The target is UPF0235 protein D3876_05200 from Sphingomonas, possibly one domain of it.

Target sequence: MAVWRADAKGITVSVRVTPRASRDAVLEPKGGWLPVRLRAPPVEGAANGALVRFLASALDLPRRDVMIRSGEAARLKHVRLEGDPERLAEALERLYRASP

Starting binder, a minibinder: LHGKISKALELNIKINELKAIVQELEAEKQEILSKYGGIKEAKKAAKDIDKRQNAIFDVLDVLEDEQAAIRKEVKKEAPPEIVKALNSALQ

Folding the sequences together gives this model.
């Protein structure tokens, strides 16, 4: 089960969002999605904004290169990341390896 | 110690069952959107699936937090070979 798919222009990742966390973090993938914890409340606009800001900052992308393709009201979201797919995949792996 | 290991294994079964249900719901959602994605009724059905998945994730959060707490306790109390066996069983 692949957590993300790459193409020439970027990657699309399945993200499981947990709101109201103590810190923003990317955790080790299990079950076919990337767990992401966010401090933001579980309100759709706040959680979506926080997710975009967190991933853009963590992956060194402009915000416009991070977009939620589907699941705007869901805890399981499909997120599009535009950029060098190899760099982005490596950066995601470093993020969850760095998390406790 | 034995009771904690047993509980972690019981939690793992329920966790995996709930994850499978989320995956089935996601497949249903994607099929609905693929076939009917331009109509209002399909969008409503997809949002209803989102709500069901969100409720399951709320339960998963609780169960996974409980399992993680038990794993932390076992790591402190058990010999390393027992910890290794448990970690392997919980994959």
């Amino acid at each position: 089960m692949a957590v993300w798919r790459a193409d020439a222009k970027g990657i699309t990742v399945s993200v499981r969002v947990t709101p109201r966390a103590s810190r923003d973090a990317v955790l080790e993938p299990k079950g076919g999605w990337l767990p992401v914890r966010l401090r933001a409340p579980p309100v759709e606009g706040a959680a979506n904004g926080a997710l975009v800001r967190f991933l853009a900052s963590a992956l060194d992308l402009p915000r416009r290169d991070v977009m939620i393709r589907s699941g705007e009201a869901a805890r399981l979201k499909h997120v599009r990341l535009e950029g060098d797919p190899e760099r982005l995949a490596e950066a995601l792996e470093r993020l969850y390896r760095a998390s406790p | 110690l034995h009771g904690k290991i047993s509980k972690a294994l019981e939690l793992n079964i329920k966790i995996n069952e709930l994850k499978a249900i989320v995956q089935e719901l996601e497949a249903e959602k994607q099929e609905i959107l693929s076939k009917y994605g331009g109509i209002k009724e399909a969008k409503k059905a997809a949002k209803d699936i989102d709500k069901r998945q969100n409720a399951i994730f709320d339960v998963l959060d609780v169960l996974e937090d409980e399992q993680a707490a038990i794993r932390k306790e076992v790591k402190k109390e058990a010999p390393p070979e027992i910890v290794k066996a448990l970690n392997s069983a919980l994959q």

Every structure and binding outcome below was computed, not measured in an experiment.

## Round 1: Q53M + L60M

Q53M + L60M, two mutations within the binding region of the binder, was predicted to have a neutral influence on binding to the target. The starting design therefore remained the running best. Both positions lie on helix 2 of the binder. Q53 had only grazed the target's L76, and L60 had only grazed its R16; in the model, each methionine settled more fully against the same residue. The added contact brought no predicted gain, perhaps because both positions sit where a little more nonpolar surface counts for little.

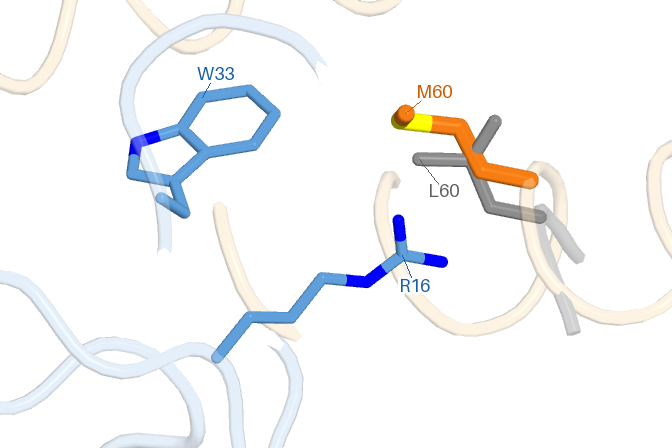
Close-up of L60M, with the old side chain in gray, the new one in orange and the target's R16 and W33 in blue. Only one of the repeated predictions is pictured each time, with dashes for its possible hydrogen bonds; the text follows the consensus of the predictions, so the two can differ.

## Round 2: D61V + L90I

There was reason to expect, from the predictions, that D61V + L90I made binding to the target weaker. The running best was unchanged. On helix 2, the binder's D61 had formed salt bridges with the target's R16 and R75. Valine carries no charge, and V61 made only slight contact with R16 and T18. The backbone hydrogen bond from the binder's F57 to R75 also disappeared. On helix 3, L90 had touched K30 lightly, and I90 held no steady contact. Losing a negative charge between two arginines is a likely cause, though the paired mutation leaves the shares unsettled.

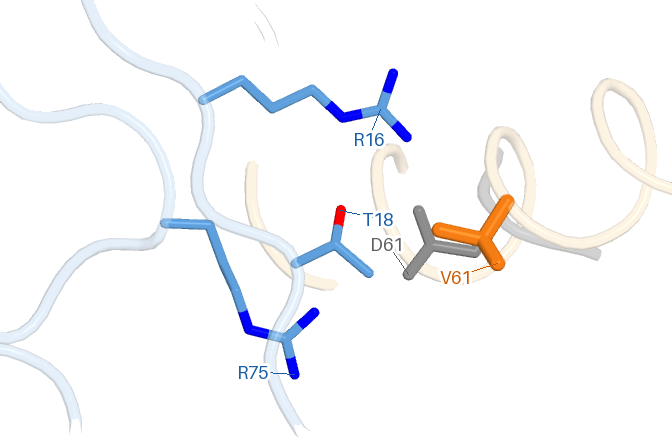
Close-up of D61V, with the target's R16, T18 and R75.

## Round 3: R71L

Introducing R71L into the binder left its predicted affinity for the target about unchanged, and the running best stayed in place. R71, on helix 2, had sat near the target's K30, so two positive charges faced each other. Leucine removed that clash of charge but made no steady contact of its own. An inference is that the repulsion had been costing little, so relieving it gained little.

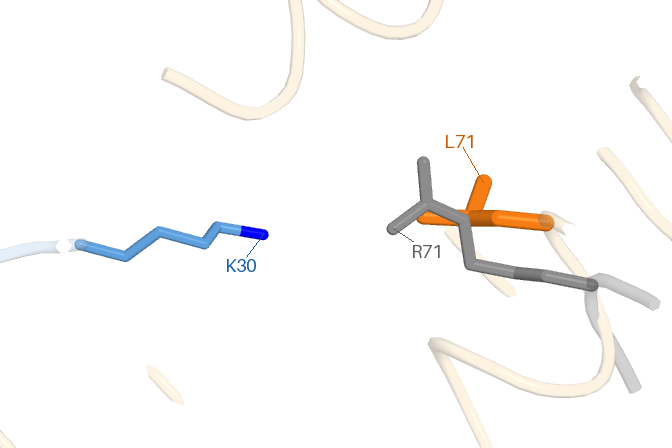
Close-up of R71L, with the target's K30.

## Round 4: K29Y + L90H

The K29Y + L90H variant was predicted to leave this binder far less able to bind the target. It was not carried forward. K29, at the end of helix 1, had brushed the target's G71, while L90 on helix 3 had lightly touched K30. The model gave no trustworthy placement for the variant, so its new contacts cannot be read. Since the old contacts were slight, they do not explain so large a drop, nor can the blame be assigned to either mutation.

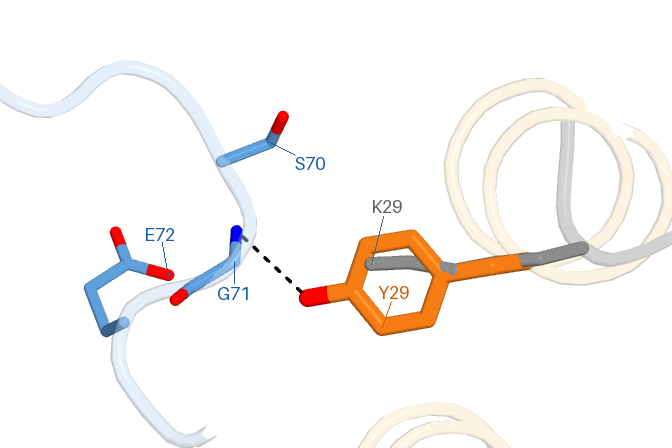
Close-up of K29Y, with the target's S70, G71 and E72.

## Round 5: F57D

If F57D was introduced into the binder, binding to the target was predicted to weaken greatly. The running best stood. F57, on helix 2, had lain against four target residues, R16, W33, R75 and L76, while its backbone hydrogen-bonded to R75. With aspartate there, the predicted complex lost its reliable arrangement. A reasonable inference is that a small charged side chain could not replace a large nonpolar one beside W33 and L76, even with arginines close by.

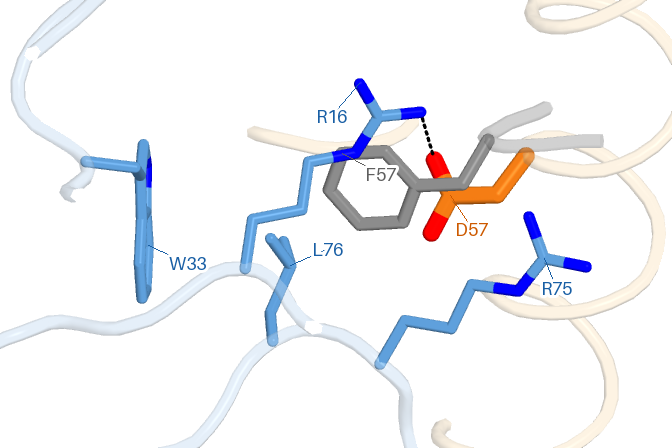
Close-up of F57D, with the target's R16, W33, R75 and L76.

## Round 6: N54Q + E64Y

N54Q + E64Y, again within the binding region of the binder, was predicted to disfavor binding to the target strongly. The running best did not change. Both positions are on helix 2. N54 had rested on the target's R75 and used its side chain to hydrogen-bond to that residue's backbone; E64 had formed a salt bridge with R16. No dependable pose emerged for the variant. Tyrosine has no negative charge to offer R16, which may have contributed, but this round alone could not separate that from the change at N54.

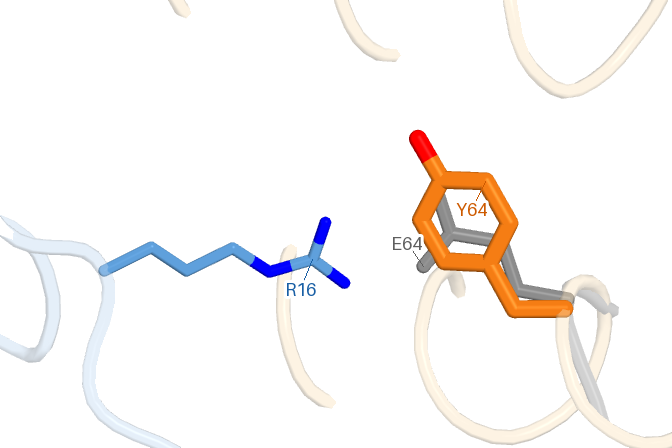
Close-up of E64Y, with the variant laid onto the earlier design's pose and the target's R16 shown.

## Round 7: E64A

There was reason to expect, again from computation, that E64A made binding to the target much weaker. The running best was retained. This time E64 was changed alone. Alanine is small and uncharged, so it could not keep the salt bridge with the target's R16, and the model again failed to place the binder with confidence. The inference is that the negative charge at position 64 mattered a good deal. The result also shows that losing E64 is enough for a large predicted drop, without any change at N54.

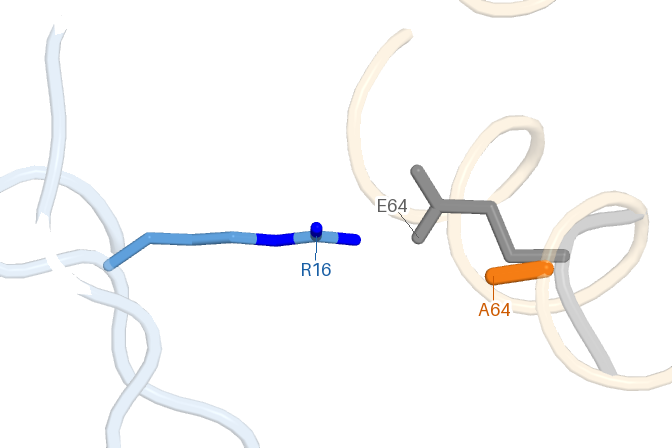
Close-up of E64A, with the target's R16.

## Round 8: K19Y + F57L

Introducing K19Y + F57L into the binder increased its predicted affinity for the target by a large margin, and this variant became the running best. On helix 1, K19 had lain against the target's W33. Y19 kept that contact, added K30 and G31, and hydrogen-bonded to R16. On helix 2, L57 still covered R16, R75 and L76 but gave up W33, and its backbone hydrogen bond moved from R75 to R16.

Neighboring binder residues shifted too: N12 gained a hydrogen bond to K30 and Q23 one to W33, while V22 lost its contact with W33 and N54 its hydrogen bond to the backbone of R75. One inference is that an aromatic, uncharged side chain suited W33 and its positive neighbors better than lysine did. The two mutations were not separated, so neither can claim the gain.

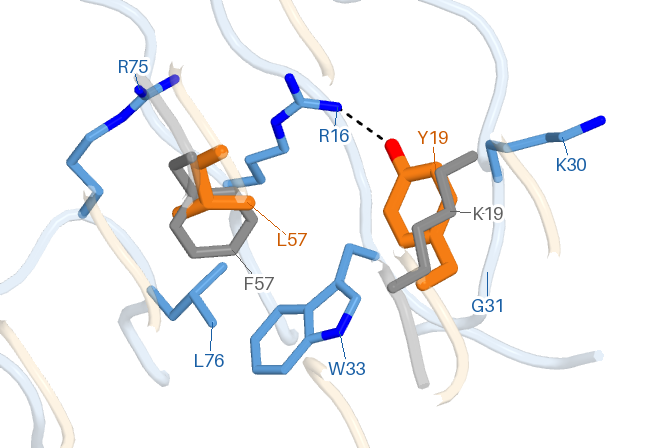
Close-up of K19Y and F57L, with the target's R16, K30, G31, W33, R75 and L76.

## Round 9: D58I

The D58I variant was predicted to leave this binder better able to bind the target, and it became the running best. The contacts make this a puzzle. D58, on helix 2, had formed a salt bridge with the target's R75, whereas I58 only skimmed that residue. Elsewhere in the binder, N54 lost its contact with R75, L57 its backbone hydrogen bond to R16, and D61 a hydrogen bond to T18. Nothing visible at the interface accounts for the improvement. It does show that a salt bridge in a model is not always worth keeping.

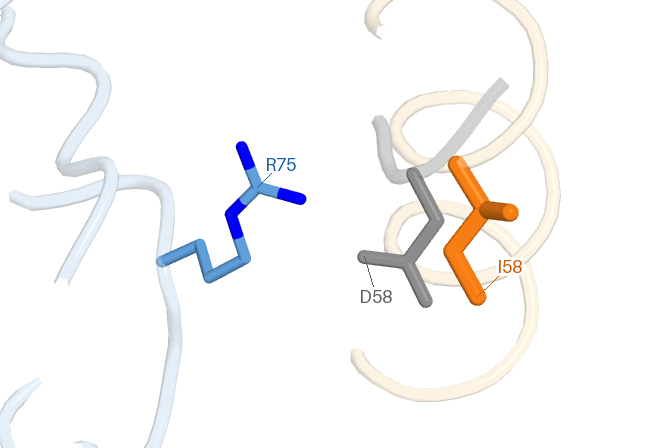
Close-up of D58I, with the target's R75.

## Round 10: E26M

If E26M was introduced into the binder, binding to the target was predicted to weaken. The running best was kept. On helix 1, E26 had rested on the target's W33 and hydrogen-bonded to H78. M26 stayed on W33 and gained L76 but lost the bond to H78, while D61 on helix 2 picked up a hydrogen bond to T18. More nonpolar contact did not mean a better design here. The position may favor a polar side chain, though the contacts alone do not prove it.

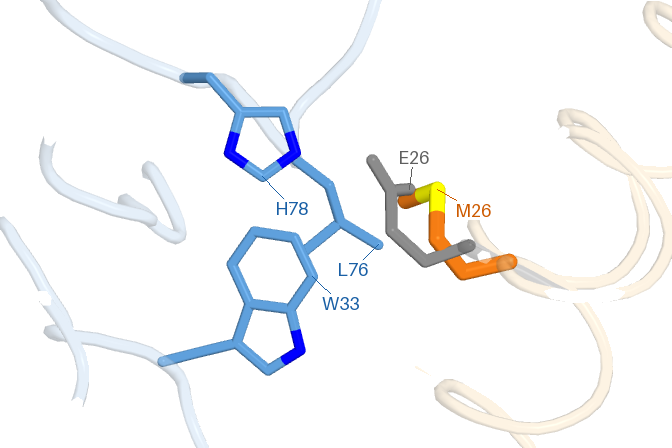
Close-up of E26M, with the target's W33, L76 and H78.

## Round 11: Y19E

Y19E, within the binding region of the binder, was predicted to disfavor binding to the target. The running best kept its tyrosine. E19 formed a salt bridge with the target's K30 and still lay against K30 and G31, but it lost W33 and the hydrogen bond to R16. The binder's N12 and N16 also lost hydrogen bonds to K30, and Q23 lost its bond to W33. The likely reading is that one new charge pair did not repay the loss of the aromatic ring and the contacts around it.

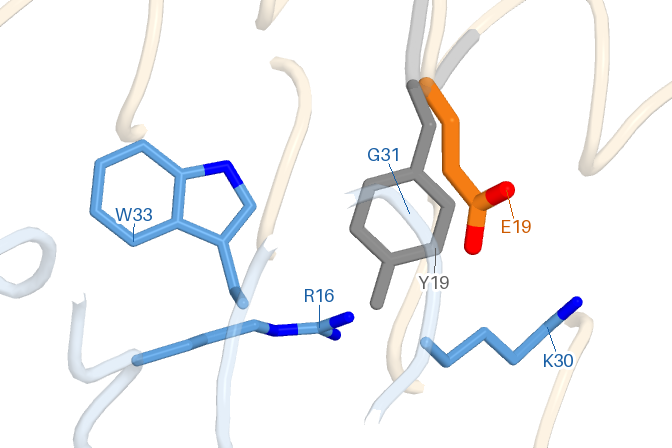
Close-up of Y19E, with the target's R16, K30, G31 and W33.

## Round 12: Y19W + L60M

There was reason to expect, on the computed evidence, that Y19W + L60M made binding to the target weaker. The running best was left alone. W19 lay against the target's R16, K30, W33 and L76, a broad set of contacts, but it lost tyrosine's hydrogen bond to R16. The binder's N12, Q23 and E26 lost their bonds to K30, W33 and H78. M60 merely grazed R16, as L60 had. Size and aromaticity at position 19 may not have made up for the lost polar contacts, although L60M was also present.

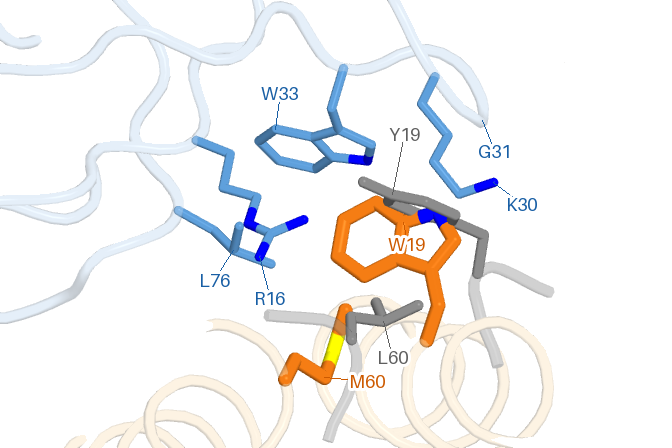
Close-up of Y19W and L60M, with the target's R16, K30, G31, W33 and L76.

## Round 13: Y19I + E26Q

Introducing Y19I + E26Q into the binder left its predicted affinity for the target about unchanged, so the running best stayed. I19 touched only K30 of the target, losing G31, W33 and the hydrogen bond to R16. Q26 kept W33 but not the bond to H78. The binder's N12 and Q23 lost hydrogen bonds, while L60 gained contact with R16 and D61 with T18. One mutation may have offset the other, or neither may have mattered much; the pair cannot say which.

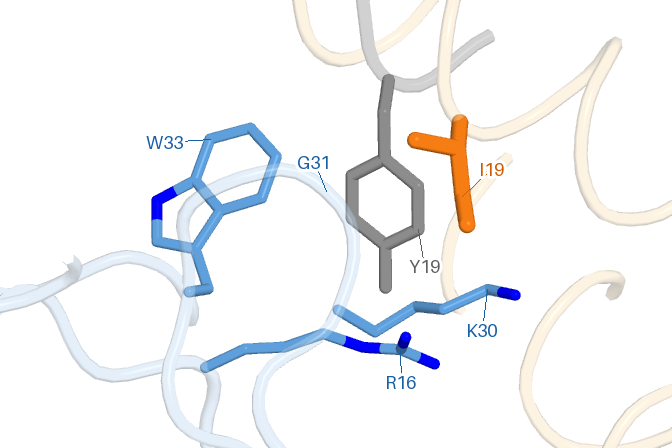
Close-up of Y19I, with the target's R16, K30, G31 and W33.

## Round 14: L57M

The L57M variant was predicted to leave this binder far less able to bind the target, and the running best remained. M57 lay against the same three target residues as L57 had: R16, R75 and L76. The listed contacts therefore do not explain the large drop. Methionine is longer and more flexible than leucine, which may matter at so central a position, but that is only a guess.

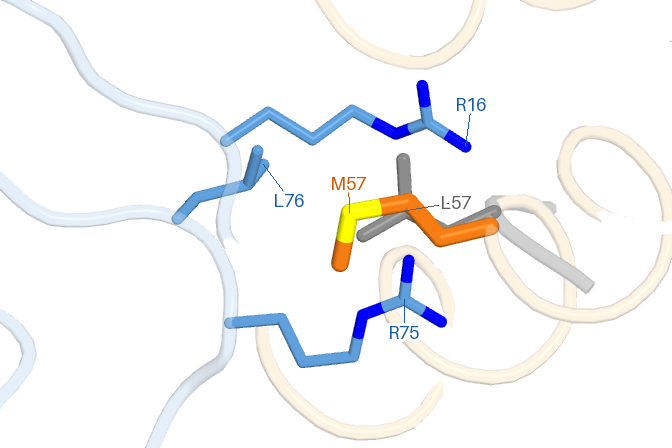
Close-up of L57M, with the target's R16, R75 and L76.

## Round 15: Q23N + E26Q

If Q23N + E26Q was introduced into the binder, binding to the target was predicted to improve, and this variant became the running best. Both positions are on helix 1. N23 kept the hydrogen bond to the target's W33 and added one from its side chain to the backbone of G31. Q26 stayed on W33 but lost the bond to H78, and Q53 on helix 2 lost its contact with L76. The extra bond at G31 is a plausible source of the gain, though the two mutations were not tested apart.

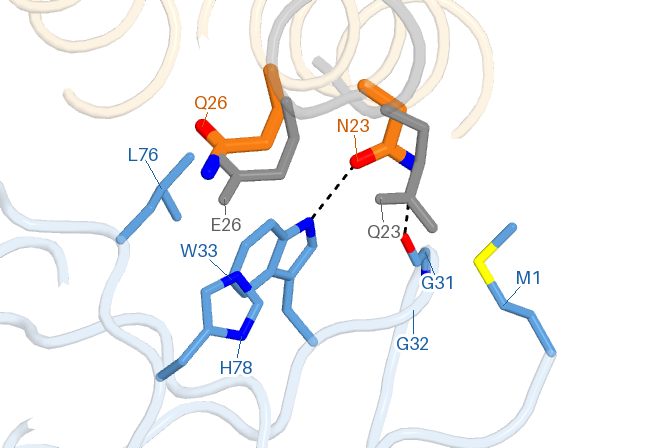
Close-up of Q23N and E26Q, with the target's G31, W33, L76 and H78 among the residues drawn.

## Round 16: D61E

D61E, within the binding region of the binder, was predicted to disfavor binding to the target. The running best was not replaced. D61 had formed salt bridges with the target's R16 and R75 and a hydrogen bond to T18. Glutamate has the same charge on a longer side chain, yet E61 only grazed R16, T18 and R37. The inference is that length mattered here as well as charge.

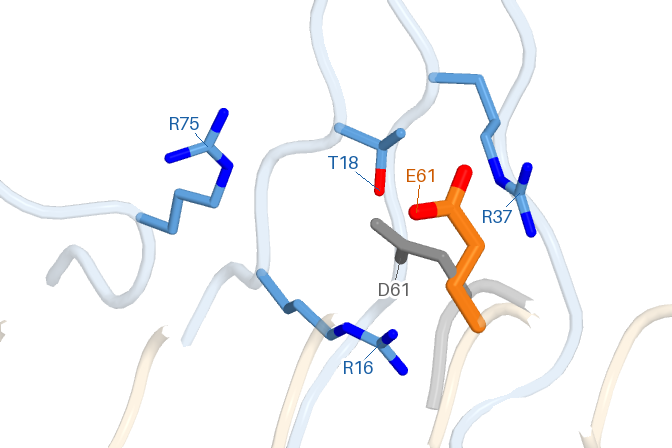
Close-up of D61E, with the target's R16, T18, R37 and R75.

## What this target wants from a binder

The overall best was the round 15 variant, which carries K19Y, Q23N, E26Q, F57L and D58I relative to the start and was predicted to bind far better.

Final binder: LHGKISKALELNIKINELYAIVNELQAEKQEILSKYGGIKEAKKAAKDIDKRQNAILIVLDVLEDEQAAIRKEVKKEAPPEIVKALNSALQ

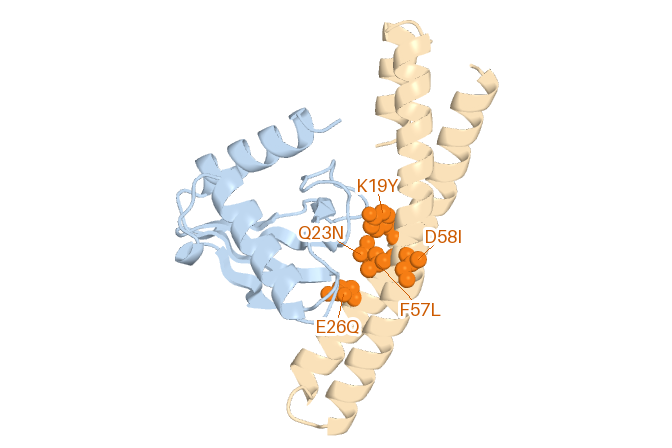
The whole final complex, with the target in pale blue, the binder in pale orange and the side chains that differ from the start as orange spheres.

The target offers a cluster of positive charge (R16, R37, R75 and K30) around the nonpolar surfaces of W33 and L76. The predictions favor answering the charge with acids on helix 2. Position 64 wants glutamate, since alanine alone was costly. Position 61 wants aspartate: the longer glutamate did worse, as did valine alongside L90I. D65, which pairs with R37, was never varied. Not every acid earns its place, because isoleucine was preferred to aspartate at 58.

Position 57 needs a nonpolar side chain, but a particular one. Leucine served in the best designs, while aspartate and methionine were both predicted to be very damaging. Position 19 favors tyrosine, which reaches W33, K30 and R16. Glutamate was worse, as was tryptophan alongside L60M; isoleucine broke even, but only with E26Q. At 26, a polar side chain looks safer than methionine, and asparagine at 23 is promising, though its gain was shared with E26Q.

Positions 53, 60 and 71 appeared tolerant in the starting design, so they are poor places to look for large gains. K29Y + L90H is best avoided as a pair. Above all, the predictions favor judging a mutation by more than its contact list: D58I lost contacts and improved, while L57M kept them and failed.